# Mutating a nanobody against a Caudoviricetes helix-turn-helix protein

The target was a helix-turn-helix DNA binding domain protein from Caudoviricetes.

Target sequence: MPDRLKVHNVILAVSQREGELVQKRNPHMRNWSIITRERELVGLNIGEWVITETAARGMRDYDGMVRYLTRAEARTRALSKSV

Starting nanobody, numbered sequentially: QVQLQESGGGLVQAGGSLRLSCAASGTTFSINNVGWYRQAPGKEREFVAAIFSRGSTLYADSVKGRFTISRDNAKNTVYLQMNSLKPEDTAVYYCAVRRPLGDGTLSKIYWGQGTQVTVSS

Computed backbone of the complex, before any changes:
Amino acid sequence: MPDRLKVHNVILAVSQREGELVQKRNPHMRNWSIITRERELVGLNIGEWVITETAARGMRDYDGMVRYLTRAEARTRALSKSV
Amino acid sequence: QVQLQESGGGLVQAGGSLRLSCAASGTTFSINNVGWYRQAPGKEREFVAAIFSRGSTLYADSVKGRFTISRDNAKNTVYLQMNSLKPEDTAVYYCAVRRPLGDGTLSKIYWGQGTQVTVSS
């Protein structure tokens, strides 16, 4: 089971293969989680995140997803705040 | 290619108001996900407010009821109306636009240069 205190950086992509291509082109993302379905984000502490253009175009509620990720990222940073 | 310019910062007494502007230039683009962030010296940048392409908004708990984000699509500009300002609102305020990652694209977030807001007691 994933560590619920672990911060997950996310690539939201249309497919696993697309996410892997993003990782190949961006070595700093090679340990990022590739997410292809919105429900996979539930319960994760979201750090940094990106959405591919193809995934964004395929979403019925792109604004809703970006809003969700924006809120999740803000909460993760609040939990890690320094002294 | 994408350039964001903040304006409207300054010095104001506690309880006062300021309106920040974020104008986009350099290309035709959507400002679907325009957000305001702030960073005080020695602290991490924190989320303040965002407006999304269909007009929904999101606010940090610390600013709800005092700050209002809005958009003028004709001017390609987003505003942050800050009322009832407190000394703890003192920070450099940045606007940011988030775009989806495309093939070969390295960056997802475009940041403005920031505008200083100082709230005196």

All structures and binding effects here came from computation, not from experiments.

## Phe52Arg/Pro100Met

With the starting nanobody as the template, Phe52Arg/Pro100Met was predicted to impair binding severely. In CDR2, Phe52 had rested against the target helix carrying Asp63, Val66 and Arg67, while Pro100 in CDR3 had touched target Glu53 and Ala56. The mutant could not be placed reliably. Charge repulsion from target Arg67 or a looser CDR3 might have been responsible.

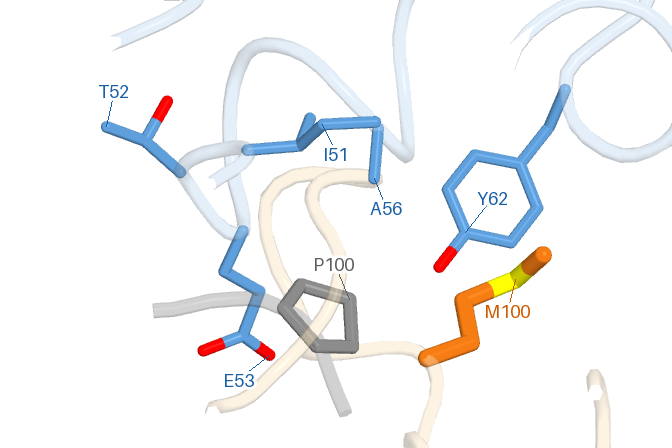
Pro100Met overlaid on the template's pose, with the old side chain gray, the new one orange, and target residues including Glu53, Ala56 and Tyr62 blue. Each close-up shows one of several predicted models, with close polar atoms joined by dashes; a bond that most other predictions lack is treated as absent in the text.

## Ser53Thr/Arg98Asp

The Ser53Thr/Arg98Asp design was expected to be a much weaker binder. Ser53 in CDR2 had hydrogen-bonded to target Asp63. Arg98 in CDR3 had lain against target Trp49, bonded to its backbone and formed a salt bridge with target Glu73. No dependable pose emerged, though an aspartate facing that glutamate would plausibly be repelled.

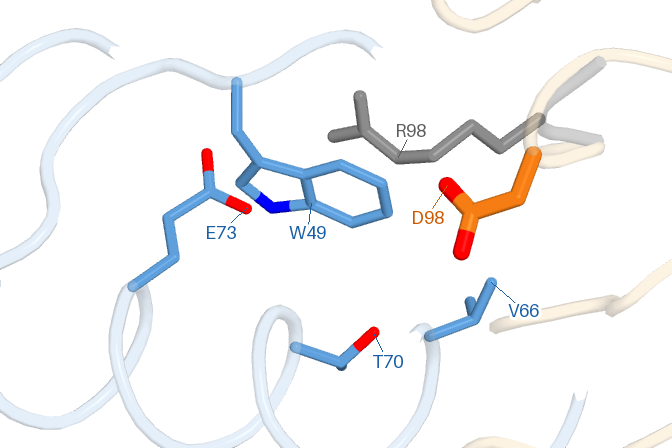
Arg98Asp overlaid on the template's pose, near target Trp49 and Glu73.

## Arg54Lys/Lys108Arg

Arg54Lys/Lys108Arg was predicted to improve binding, and this design became the template. In CDR2, Lys54 kept the backbone hydrogen bond to target Asp63, packed against that residue and added a salt bridge to target Asp61. In CDR3, Lys108 had touched target Val50, whereas Arg108 found no stable partner. The new salt bridge offered a likely explanation, but neither mutation was tested alone.

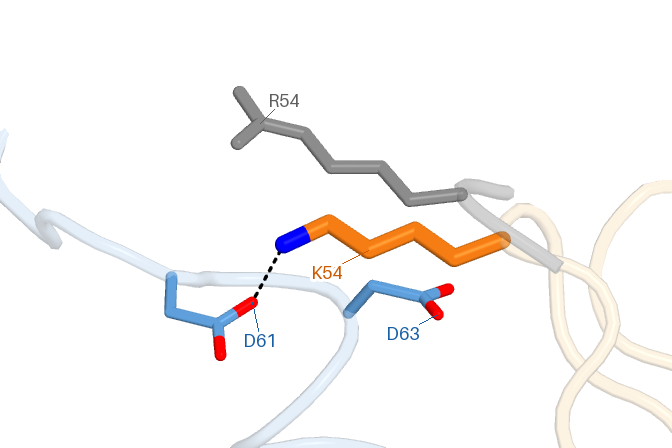
Arg54Lys beside target Asp61 and Asp63.

## Leu106Phe

Leu106Phe was expected to leave affinity essentially unchanged. This CDR3 leucine had only grazed target Asn26, Met29 and Val50, and phenylalanine made no lasting contact. The larger hydrophobic group apparently had nothing to bury itself against, and the template kept leucine.

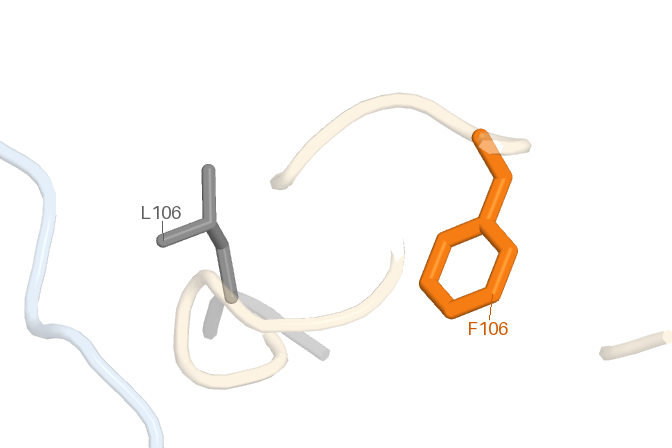
Leu106Phe with the old binder overlaid on the new pose and no target residue close enough to show.

## Ser56Thr/Arg99Glu

Together, Ser56Thr/Arg99Glu were expected to reduce affinity. Before and after, CDR2 position 56 merely brushed target Arg67, as CDR3 position 99 did target Tyr62. The contacts therefore did not explain the loss.

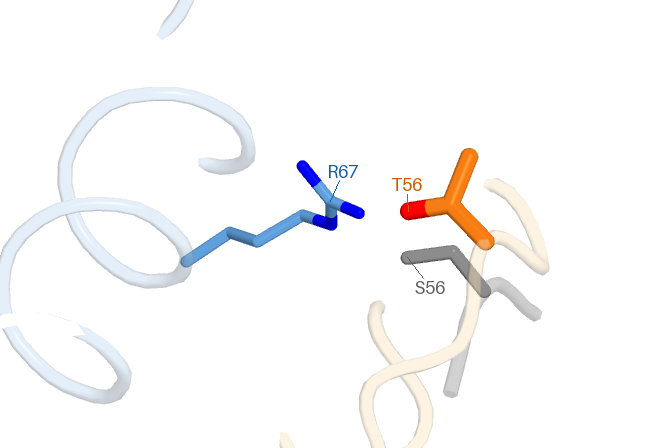
Ser56Thr next to target Arg67.

## Phe52Trp/Ser53Gln

Phe52Trp/Ser53Gln was predicted to impair binding greatly. Tryptophan still covered target Asp63, Val66 and Arg67, but Gln53 lost both the backbone and side-chain hydrogen bonds to target Asp63. Binder Lys54 also lost its backbone bond to that aspartate. The bulkier pair may have kept CDR2 from settling close to the helix.

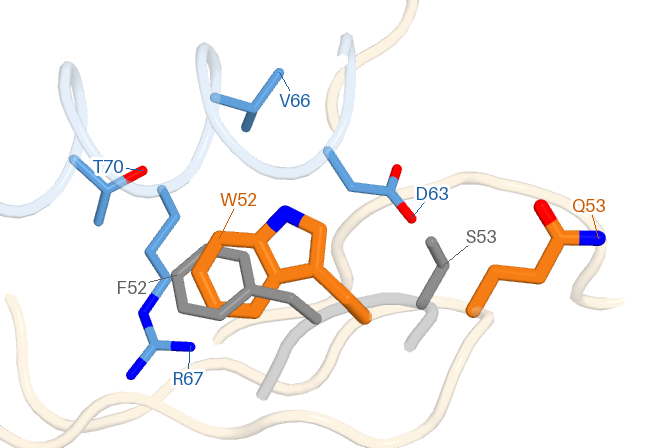
Phe52Trp/Ser53Gln with target Asp63, Val66, Arg67 and Thr70.

## Phe52His

Phe52His alone was expected to give a far weaker binder. Phenylalanine had packed against target Asp63, Val66 and Arg67, and with histidine the complex could not be modelled confidently. A smaller, more polar ring probably made a poor cover for the valine and the aliphatic stretch of the arginine.

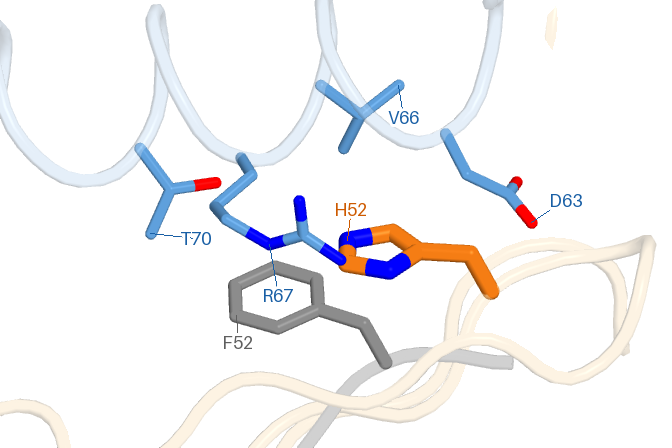
Phe52His near target Asp63, Val66 and Arg67.

## Arg98Tyr

Arg98Tyr was expected to enhance affinity and was carried into the template. In the preceding template, Arg98 had packed against target Trp49 and bonded to its backbone, without the original salt bridge. Tyrosine gave up that hydrogen bond but touched both Trp49 and Val66 on the target, suggesting that a broad ring suited this hydrophobic patch.

Other binder residues gained contacts too. Asn33 in CDR1 hydrogen-bonded to target Asp63, framework Glu44 formed a salt bridge with target Arg77, and Arg108 settled against target Trp49. Some of the benefit may thus have been indirect.

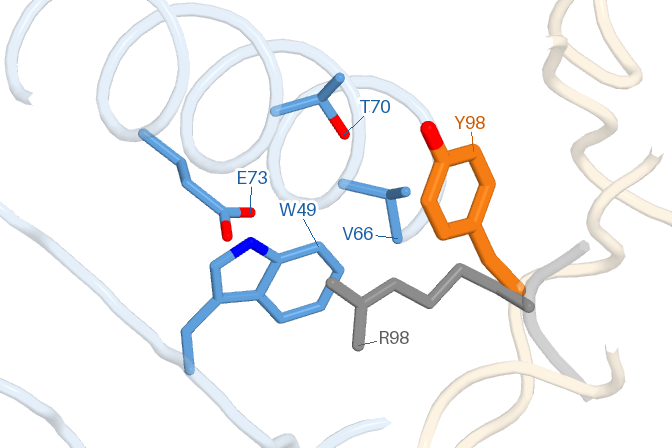
Arg98Tyr among target Trp49, Val66, Thr70 and Glu73.

## Ser53Thr

On the new template, Ser53Thr was predicted to impair binding. Threonine preserved the hydrogen bond to target Asp63, but neighbouring binder Lys54 lost its salt bridge with target Asp61. The added methyl group may have nudged the loop enough to separate those charges.

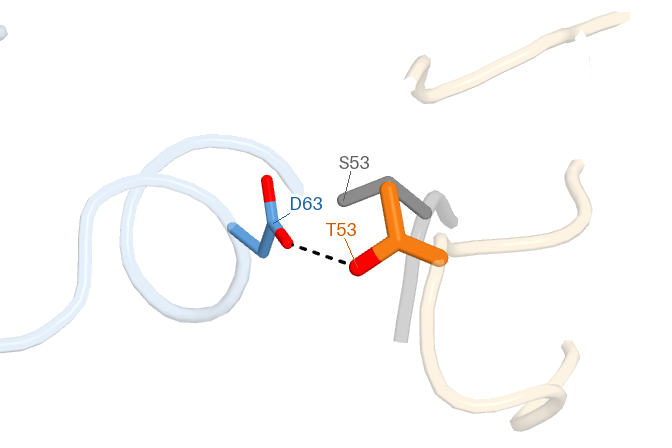
Ser53Thr beside target Asp63.

## Phe52Ile

Phe52Ile was expected to reduce affinity sharply. The template's ring lay on target Val66 and Arg67, while the isoleucine design had no trustworthy pose. Hydrophobicity alone seemed insufficient, perhaps because a branched side chain could not reproduce the flat face of the ring.

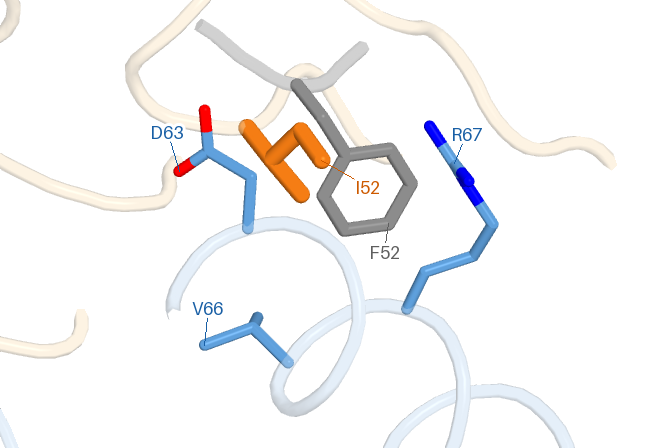
Phe52Ile with target Asp63, Val66 and Arg67.

## Phe52Leu

With Phe52Leu, the nanobody was expected to be a much weaker binder. Leucine touched target Asp63 and Arg67 but no longer Val66, and the binder shifted. Binder Asn33 lost its hydrogen bond to target Asp63, Lys54 its salt bridge to target Asp61, and framework Phe47 its contact with target Ala74. Such scattered losses suggested that Phe52 helped orient the whole nanobody.

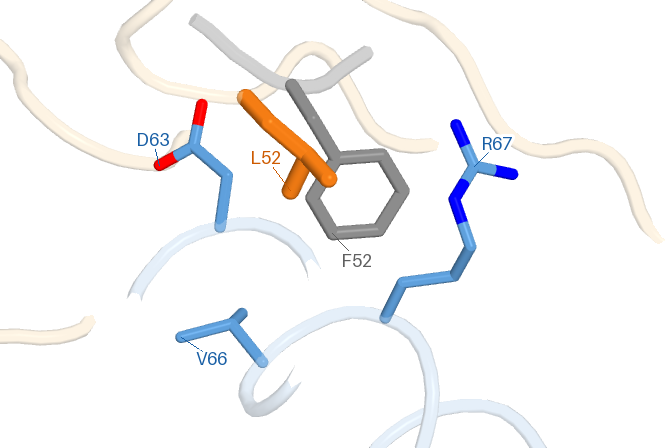
Phe52Leu near target Asp63, Val66 and Arg67.

## Tyr98Leu

Tyr98Leu was predicted to impair binding substantially. Leucine retained contact with target Trp49 but not Val66, and the pose moved. Binder Leu106 picked up target Val22, yet Pro100 left target Glu53 and Ala56, and Asn33 lost its bond to target Asp63. Leucine was probably too short to span the patch that tyrosine had covered.

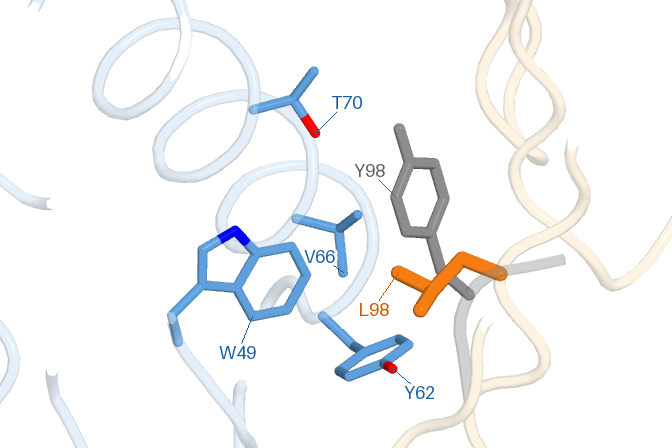
Tyr98Leu among target Trp49, Tyr62, Val66 and Thr70.

## Ser53Val

Ser53Val was expected to reduce affinity by a wide margin. Lacking serine's hydroxyl, valine bonded to target Asp63 only through its backbone. Hydrogen bonds also disappeared between binder Asn33 and target Asp63, and between binder Arg108 and the target Trp49 backbone. Similarly shaped threonine had cost less, which suggested that the hydroxyl itself mattered.

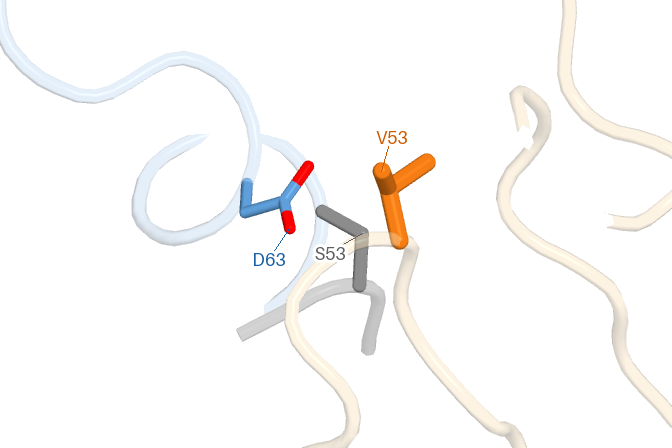
Ser53Val next to target Asp63.

## Arg108Gln

The Arg108Gln design was expected to be a weaker binder. In this template, Arg108 lay against target Trp49 and Val50, bonded to the Trp49 backbone and paired with target Glu73. Glutamine kept all but the salt bridge and added a hydrogen bond to the target Ile51 backbone. Elsewhere, binder Phe52 gained contact with target Asp63, while binder Asn33 lost its bond to it. The new contacts apparently could not make up for the missing charge pair and hydrogen bond.

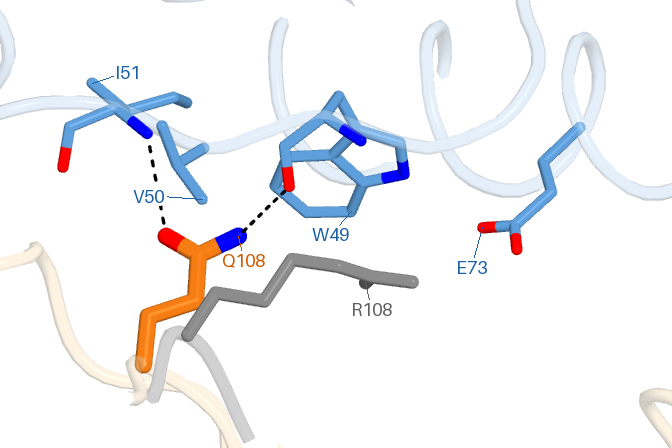
Arg108Gln with target Trp49, Val50, Ile51 and Glu73.

## Pro100Leu/Thr105Val

The CDR3 pair Pro100Leu/Thr105Val was predicted to impair binding heavily. Pro100 had nestled against target Glu53, Ala56 and Tyr62, whereas Thr105 had no persistent partner. The mutant's placement was uncertain. Losing the compact, rigid proline seemed the likelier cause, although the two effects could not be separated.

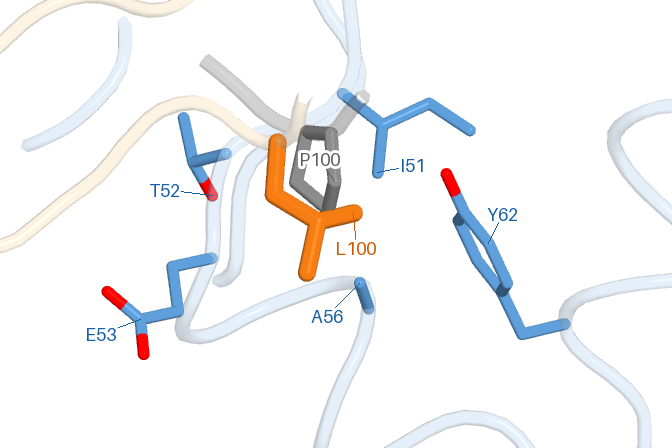
Pro100Leu near target Glu53, Ala56 and Tyr62.

## Phe52Tyr/Pro100Tyr

Phe52Tyr/Pro100Tyr was expected to yield a far weaker binder. It added a hydroxyl to the ring facing target Val66 and Arg67, and put a large aromatic where proline had met target Glu53, Ala56 and Tyr62. Either could have crowded the interface, but there was no reliable pose to show which.

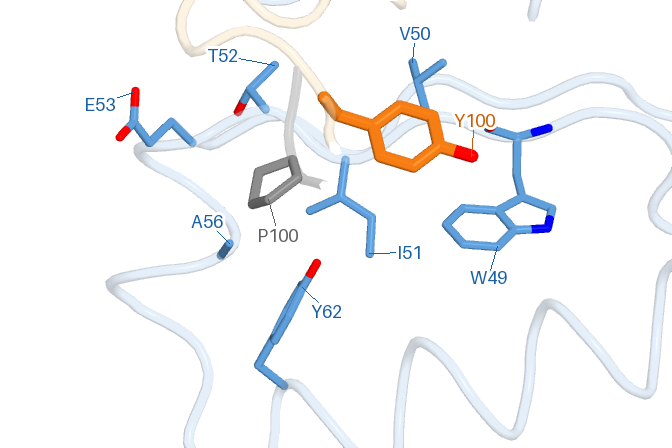
Pro100Tyr overlaid on the template's pose, with target residues including Glu53, Ala56 and Tyr62.

## Lys54His

Lys54His was expected to reduce affinity greatly. Lysine had paired with target Asp61 and leaned on target Asp63, and the histidine design gave no convincing complex. Being shorter and mostly neutral, histidine presumably could not serve this acidic patch.

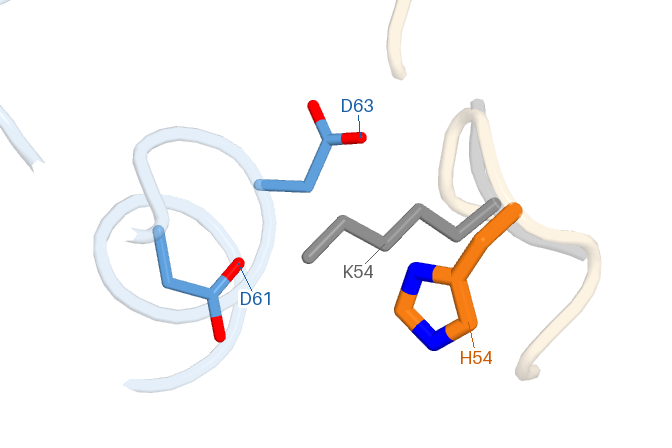
Lys54His overlaid on the template's pose, beside target Asp61 and Asp63.

## The final design and what the target favored

The best design carried Arg54Lys/Arg98Tyr/Lys108Arg and was expected to be a much stronger binder than the starting nanobody. Its interface was predicted with moderate confidence.

Final sequence: QVQLQESGGGLVQAGGSLRLSCAASGTTFSINNVGWYRQAPGKEREFVAAIFSKGSTLYADSVKGRFTISRDNAKNTVYLQMNSLKPEDTAVYYCAVYRPLGDGTLSRIYWGQGTQVTVSS

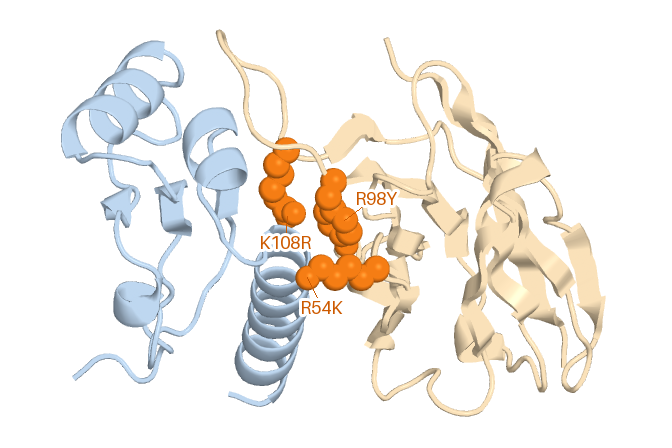
The final complex, with the target pale blue, the binder pale orange and the Arg54Lys/Arg98Tyr/Lys108Arg side chains as orange spheres.

In the binder's CDR2, the predictions favored phenylalanine at 52 against target Val66 and Arg67, a small hydroxyl-bearing serine at 53 for target Asp63, and a positive lysine at 54 reaching target Asp61. In CDR3, they favored an aromatic tyrosine at 98 spanning target Trp49 and Val66, and arginine at 108 pairing with target Glu73. Proline at 100 also looked worth keeping, though it was only ever replaced alongside another mutation.

Several supporting binder positions were never mutated. Leu101 made backbone hydrogen bonds with target Ile51 and Glu53, Asn33 met target Asp63 and Val66, and Phe47, Thr57 and Leu58 lined the target helix. Framework Glu44 and Glu46 paired with target Arg77 and Lys81.

The predictions argued against aliphatic or more polar replacements at binder position 52, branching at 53, leucine at 98, and removing the positive charge at 54 or 108. Extra bulk at the peripheral position 106 brought no predicted benefit.